Engineer: The target is an ACT domain-containing protein from Eubacteriales, possibly a single domain of it: MERTLRAFIPNEPEVMMRVLALLKRKGYQMSKILMEESTMEAGAWLHITFNAESPLFSGAVNTLCKVVDVSAVEEVD

The starting nanobody, numbered sequentially, is: QVQLQESGGGLVQAGGSLRLSCAVSGSLISILMVGWYRQAPGKQREFVASIKSDGTTNYRDSVKGRFTISRDNAKNTVYLQMNSLKPEDTAVYYCNALTQSILNPDAYGNYWGQGTQVTVSS

Modelled complex:
């Protein structure tokens, strides 16, 4: 079953690319990627949907939490 | 089970200060990150500030220099000191905790408090 995380990051493509490269290197299979920038604040929510073949979802949470530029992580819907 | 209790909200005049508290309770858990979010009527919930277990903090730009997040590990309580409050800071403030089970380190939880109202009058 697919599960989705969102991470709050600076609205900078380099940060997004670094996060995605890290997840790819750890073997995560990502079926959807969406970046929602906010007009009201400096930052963006990076939404990542993991397919059923990805490693344990909790490992992705831990990975994102350790990235310095990630200021929030939550599972969504 | 993990529970979060916010307190410290209220009515304050512009330029004033409030300190919000988020007490995190639960057995056999590690707290990886605590964050403050806020939601004004008719608006989406937005990130305000966070503190990680290693002490790393992050703030939305509009509150930098006015708000300070801190943690009392002995009490498992996280504080948001809000200074120089403006009417646009008016919202319900929620805390959120990202936790990890001590007995099962692959088990993570994301928990929300009930919210506390902050109202800043002009």
């Amino acid at each position: 079953m697919e599960r989705t995380l969102r991470a709050f990051i600076p609205n900078e493509p380099e940060v997004m690319m670094r996060v995605l490269a890290l997840l790819k290197r750890k073997g995560y299979q990502m079926s959807k990627i969406l970046m929602e920038e906010s007009t009201m604040e400096a930052g963006a929510w990076l939404h990542i949907t993991f397919n059923a073949e990805s490693p344990l979802f909790s490992g992705a949470v831990n990975t994102l939490c350790k990235v310095v530029d990630v200021s929030a992580v939550e599972e969504v819907d | 089970q993990v529970q979060l209790q916010e307190s410290g909200g209220g009515l304050v005049q512009a330029g004033g200060s409030l300190r919000l508290s988020c007490a995190v309770s639960g057995s056999l858990i590690s707290i990886l990150m605590v964050g403050w979010y806020r939601q004004a009527p008719g608006k989406q919930r937005e990130f305000v500030a966070s503190i990680k277990s290693d002490g790393t903090t992050n703030y939305r730009d509009s509150v930098k220099g006015r708000f300070t997040i801190s943690r009392d590990n002995a009490k498992n309580t996280v504080y948001l000191q809000m200074n120089s409050l403006k009417p646009e800071d008016t919202a319900v403030y929620y805390c959120n905790a990202l936790t990890q089970s001590i007995l099962n380190p692959d088990a993570y939880g994301n928990y929300w408090g009930q919210g506390t109202q902050v109202t800043v009058s002009s």

Analyst: All structures and outcomes here are computed predictions, and none is a measurement.

Engineer: The first round changes binder Thr56 to His in CDR2 and Tyr108 to Leu in CDR3. What happens?

Analyst: The predicted effect is positive, and this becomes the parent sequence. His56 reaches target Val68, where threonine has no steady contact. Tyr108 lies against target Ser58 and Val61, whereas leucine meets Phe57 and Val61, a hydrophobic pairing that plausibly suits it. This round alone cannot divide the credit.

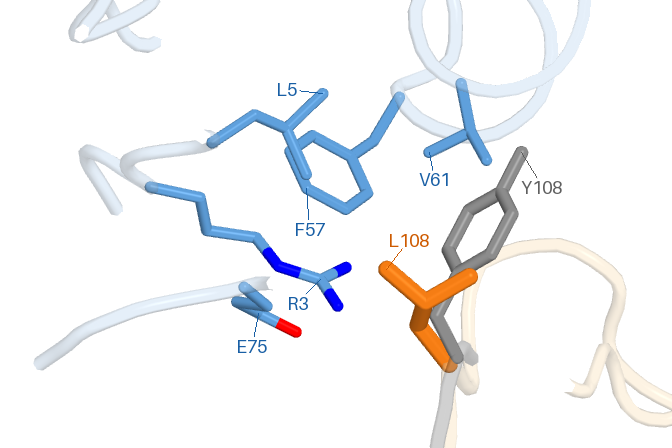
Tyr108 to Leu near target Phe57 and Val61, with the old side chain gray, the new one orange and target residues blue. These views use one predicted model apiece and draw its polar contacts as dashes; the text counts only contacts that most of the models share.

Engineer: What about Asn110 to Arg, in CDR3?

Analyst: It is inferior by the score and is dropped. Asparagine only grazes target Val73 and Glu74, while arginine rests against Glu74 and forms a salt bridge. The contacts don't explain the loss, though exposed charge pairs often gain little over contact with water.

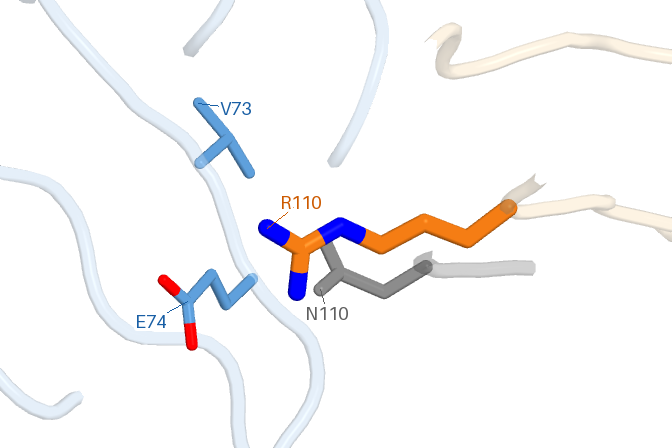
Asn110 to Arg beside target Val73 and Glu74.

Engineer: And Met33 to Arg, in CDR1?

Analyst: That is predicted to be strongly deleterious. Methionine nestles against target Cys65 and Ala72, and with arginine no reliable binding pose emerges. This small nonpolar patch probably cannot accommodate a charge.

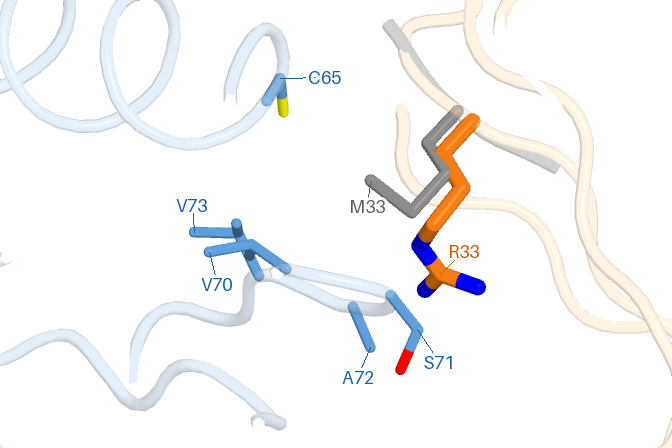
Met33 to Arg near target Cys65 and Ala72.

Engineer: Suppose we combine His56 to Thr with Leu98 to Ile and Leu108 to Phe, both in CDR3.

Analyst: The predicted effect is strongly negative, so the parent stays. Its three residues touch target Val68, Val73, and the Phe57 and Val61 patch respectively, but the variant cannot be placed with confidence. Isoleucine's branching near the backbone might fit poorly, though no substitution is isolated.

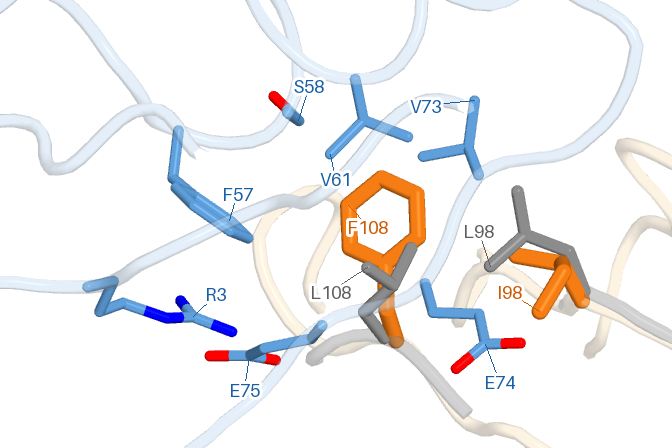
Leu108 to Phe and Leu98 to Ile near target Phe57, Val61 and Val73.

Engineer: How do Asn58 to Asp in CDR2 and Asp106 to Tyr in CDR3 fare?

Analyst: They are far inferior by the score, and the binder's position becomes uncertain. In the parent, Asn58 leans on target Ser71, while Asp106 hydrogen-bonds with target Arg3, Ser58 and the backbone of Phe57 and Ser58. Tyrosine may disrupt that compact network, but the new charge at 58 could also matter.

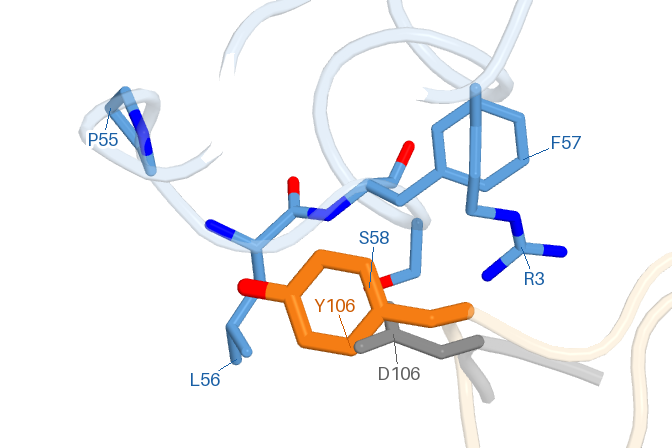
Asp106 to Tyr near target Arg3, Phe57 and Ser58.

Engineer: What of Leu98 to Phe with Asp106 to Leu?

Analyst: The pair is predicted to destabilize the complex severely, leaving no dependable pose. Leu98 normally touches target Val73. Leucine's side chain cannot accept the hydrogen bonds that Asp106 does, making that replacement a suspect.

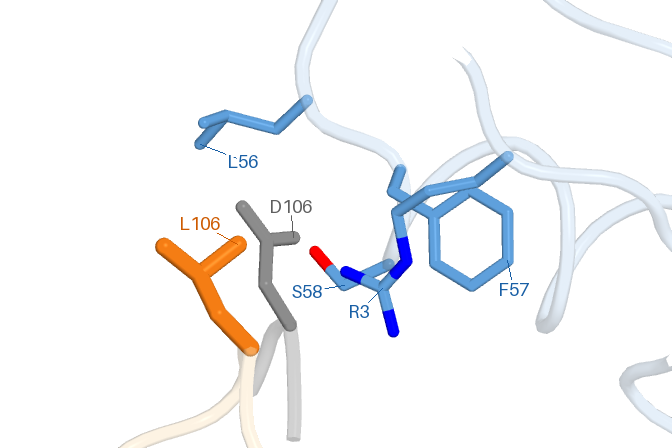
Asp106 to Leu near target Arg3, Phe57 and Ser58.

Engineer: And His56 to Thr alone?

Analyst: It is predicted to be neutral, and the parent keeps histidine. Threonine just brushes target Val68, and binder Met33 loses touch with target Cys65. So Leu108 probably supplies the first round's gain, and Thr56 alone is unlikely to explain the fourth round's loss.

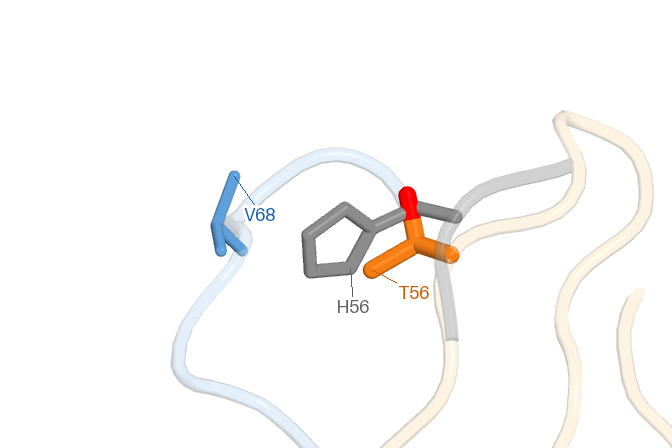
His56 to Thr beside target Val68.

Engineer: Next is Met33 to Phe, with Gln100 to Leu in CDR3.

Analyst: The predicted effect is sharply negative, with no trustworthy pose. Gln100 only skims target Ser58 and Asn62, so I suspect the rigid ring fits poorly where methionine meets target Cys65 and Ala72. The two remain unseparated.

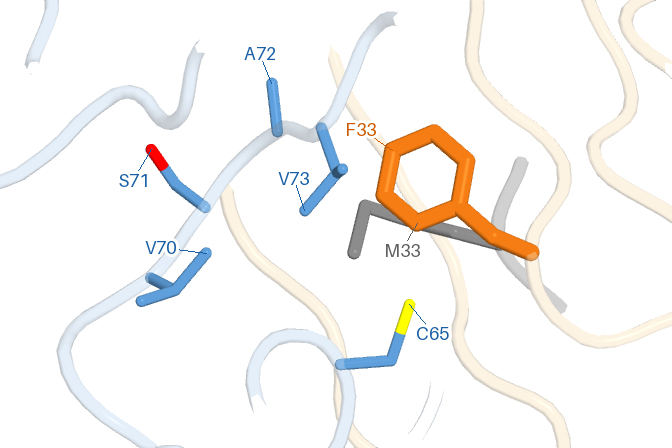
Met33 to Phe near target Cys65 and Ala72.

Engineer: What does Leu32 to Lys do in CDR1?

Analyst: It is about level by the score and is not adopted. Leucine's packing against target Cys65 gives way to a hydrogen bond with target Asn62. Binder Asn110 settles against target Glu74, while Met33 leaves target Cys65. These exchanges seem to cancel.

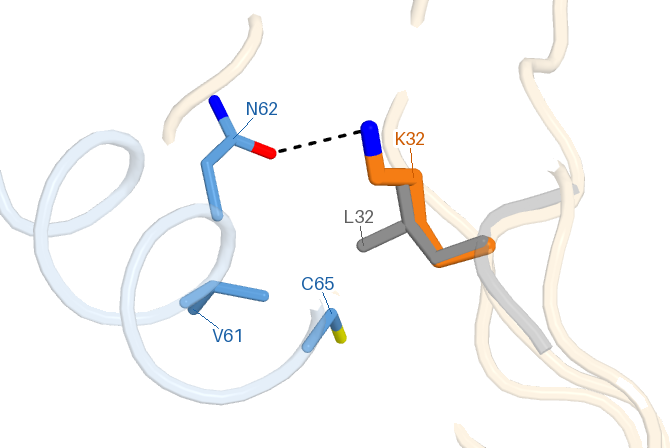
Leu32 to Lys near target Asn62 and Cys65.

Engineer: Take Met33 to Tyr, with Ser50 to His and His56 to Trp in CDR2.

Analyst: Together they are predicted to be highly deleterious, and no credible pose appears. In the parent, Ser50 hydrogen-bonds to the backbone of target Ser71, Met33 touches target Cys65 and Ala72, and His56 touches target Val68. Each replacement is bulkier, so crowding is plausible.

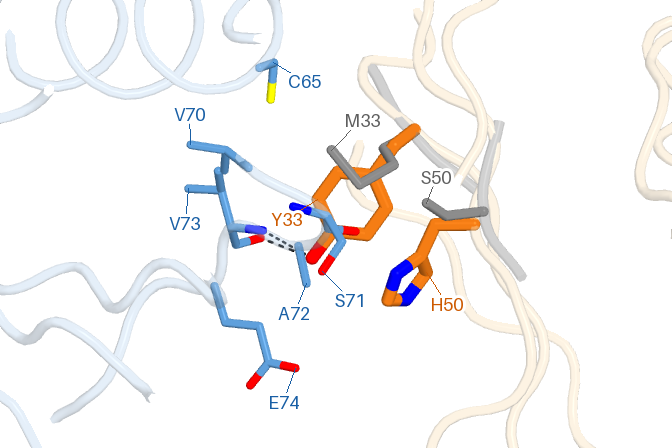
Met33 to Tyr and Ser50 to His near target Cys65, Ser71 and Ala72.

Engineer: How about Leu32 to Lys, Leu98 to Phe and Leu108 to Phe?

Analyst: This is predicted to stabilize the complex, and all three enter the parent sequence. Phe98 extends from target Val73 to Val61 and Glu74, and Phe108 adds target Ser58 to Phe57 and Val61. Lys32 bonds to target Asn62, binder Asp106 gains a salt bridge with target Arg3, and Asn110 meets target Glu74.

Since Lys32 is neutral alone, the rings probably help by covering more nonpolar surface. Their earlier losses may therefore reflect the accompanying Ile98 or Leu106.

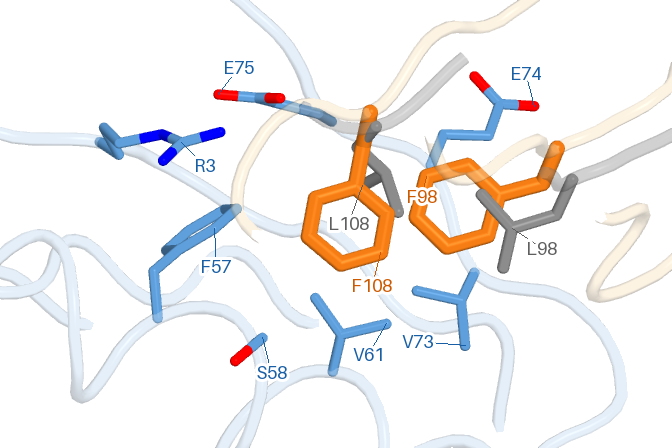
Leu108 to Phe and Leu98 to Phe near target Phe57, Val61 and Val73.

Engineer: From there, what about Ser50 to Arg, Phe108 to Asn and Asn110 to Val?

Analyst: The variant is far inferior by the score and lacks a convincing pose. Arginine may crowd Ser50's bond to target Ser71, and asparagine offers little to target Phe57 and Val61. Valine's effect beside target Glu74 cannot be separated out.

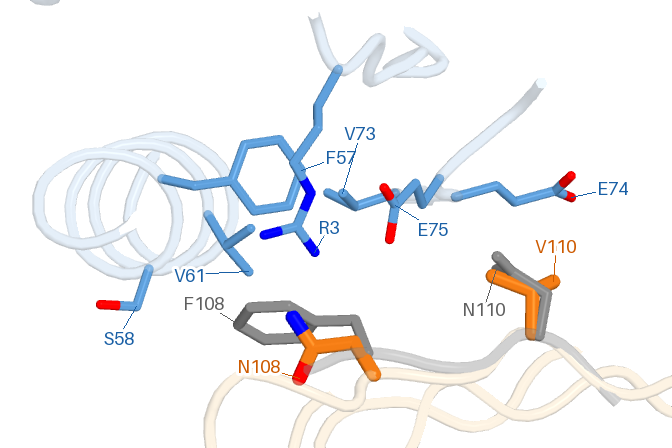
Phe108 to Asn and Asn110 to Val near target Phe57, Val61 and Glu74.

Engineer: And Asn58 to Leu by itself?

Analyst: The predicted effect is strongly negative. Leucine keeps the contact with target Ser71 and adds Asp69 and Val70, while binder Asn110 gains a hydrogen bond to the backbone of target Val73. These contacts don't account for the loss; perhaps leucine shields polar groups without satisfying them.

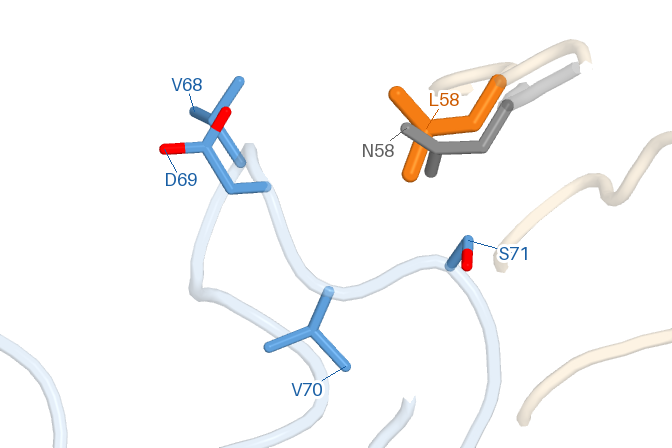
Asn58 to Leu near target Asp69, Val70 and Ser71.

Engineer: Consider Asn58 to Asp, Gln100 to Arg and Asn110 to Ala.

Analyst: They are predicted to destabilize the complex greatly, and the pose is unresolved. The original residues touch target Ser71, Ser58 (faintly) and Glu74 respectively. All variants replacing Asn58 fare badly, which suggests its neutral amide matters, although the other substitutions may contribute.

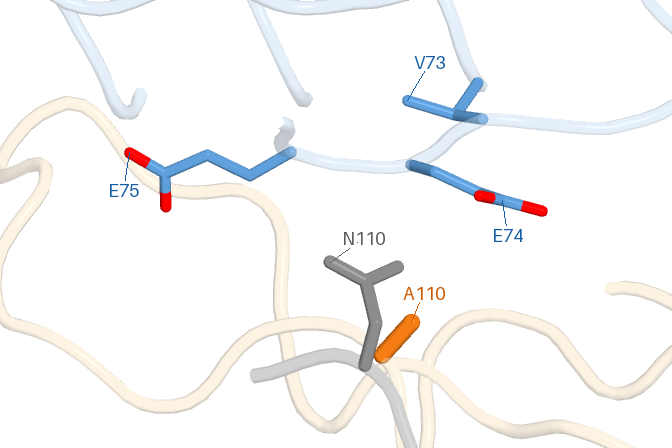
Asn110 to Ala near target Val73 and Glu74.

Engineer: What if we change Phe98 to Tyr and Phe108 to Tyr?

Analyst: That is predicted to be very deleterious, with no well-defined pose. The phenylalanines cover target Phe57, Val61 and Val73, where an added hydroxyl may be buried without a partner. That fits the earlier gain on replacing Tyr108, though either ring could be responsible.

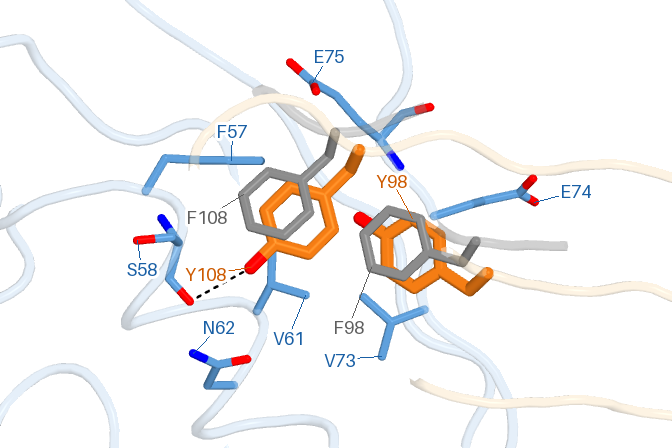
Phe98 to Tyr and Phe108 to Tyr near target Phe57, Val61 and Val73.

Engineer: And His56 to Ile, Phe98 to Ile and Asn110 to Ala?

Analyst: By the score they are much inferior, and the binder finds no reliable placement. The parent's contacts with target Val68, Val61, Val73 and Glu74 are all at stake. Isoleucine probably covers less than the ring at 98, but it is never tested alone.

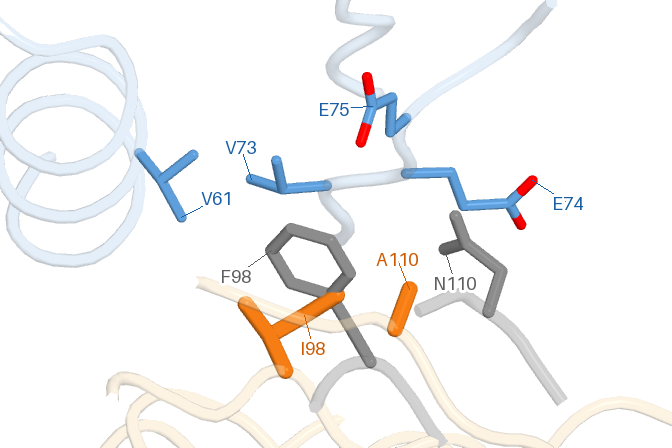
Phe98 to Ile and Asn110 to Ala near target Val61, Val73 and Glu74.

Engineer: What about Asn110 to Leu?

Analyst: It is predicted to be beneficial and joins the parent sequence. Both residues lie against target Glu74, so the contacts alone don't explain the gain. Leucine may suit the nonpolar stem of glutamate better than asparagine or arginine does.

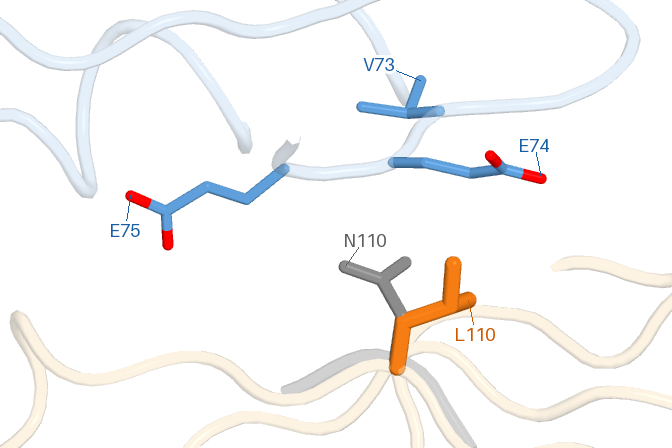
Asn110 to Leu near target Val73, Glu74 and Glu75.

Engineer: Which design is best overall?

Analyst: This one, carrying Leu32 to Lys, Thr56 to His, Leu98 to Phe, Tyr108 to Phe and Asn110 to Leu. It is far superior to the start by the score, with a moderately confident predicted interface. Its sequence is: QVQLQESGGGLVQAGGSLRLSCAVSGSLISIKMVGWYRQAPGKQREFVASIKSDGHTNYRDSVKGRFTISRDNAKNTVYLQMNSLKPEDTAVYYCNAFTQSILNPDAFGLYWGQGTQVTVSS

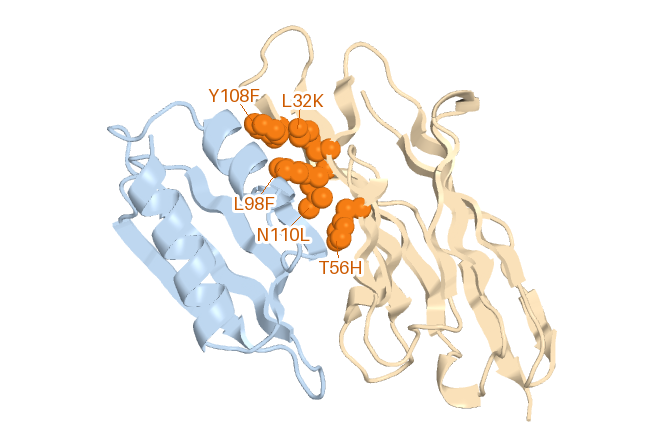
The whole final complex, with the target pale blue, the binder pale orange and side chains differing from the start as orange spheres.

Engineer: So what does this target want from a binder?

Analyst: The predictions favor phenylalanines at binder 98 and 108 over target Phe57, Val61 and Val73, leucine at 110 against target Glu74, and flexible, nonpolar Met33 against target Ala72. They favor keeping the binder's polar anchors: Asp106 at target Arg3, Phe57 and Ser58, and small Ser50 and neutral Asn58 at target Ser71. Positions 32 and 56 appear more tolerant.

Several binder contacts persist but go untested: Lys52 with the backbone of target Cys65, Val67 and Val70, framework Phe47 with target Phe8 and Ser71, and framework Arg60 with target Glu41.

The predictions disfavor arginine at 33 or 110 and leucine at 58. On the weaker evidence of combined substitutions, they also disfavor rings at 33, bulk at 50, replacing Asp106, isoleucine at 98, and polar groups at 98 and 108.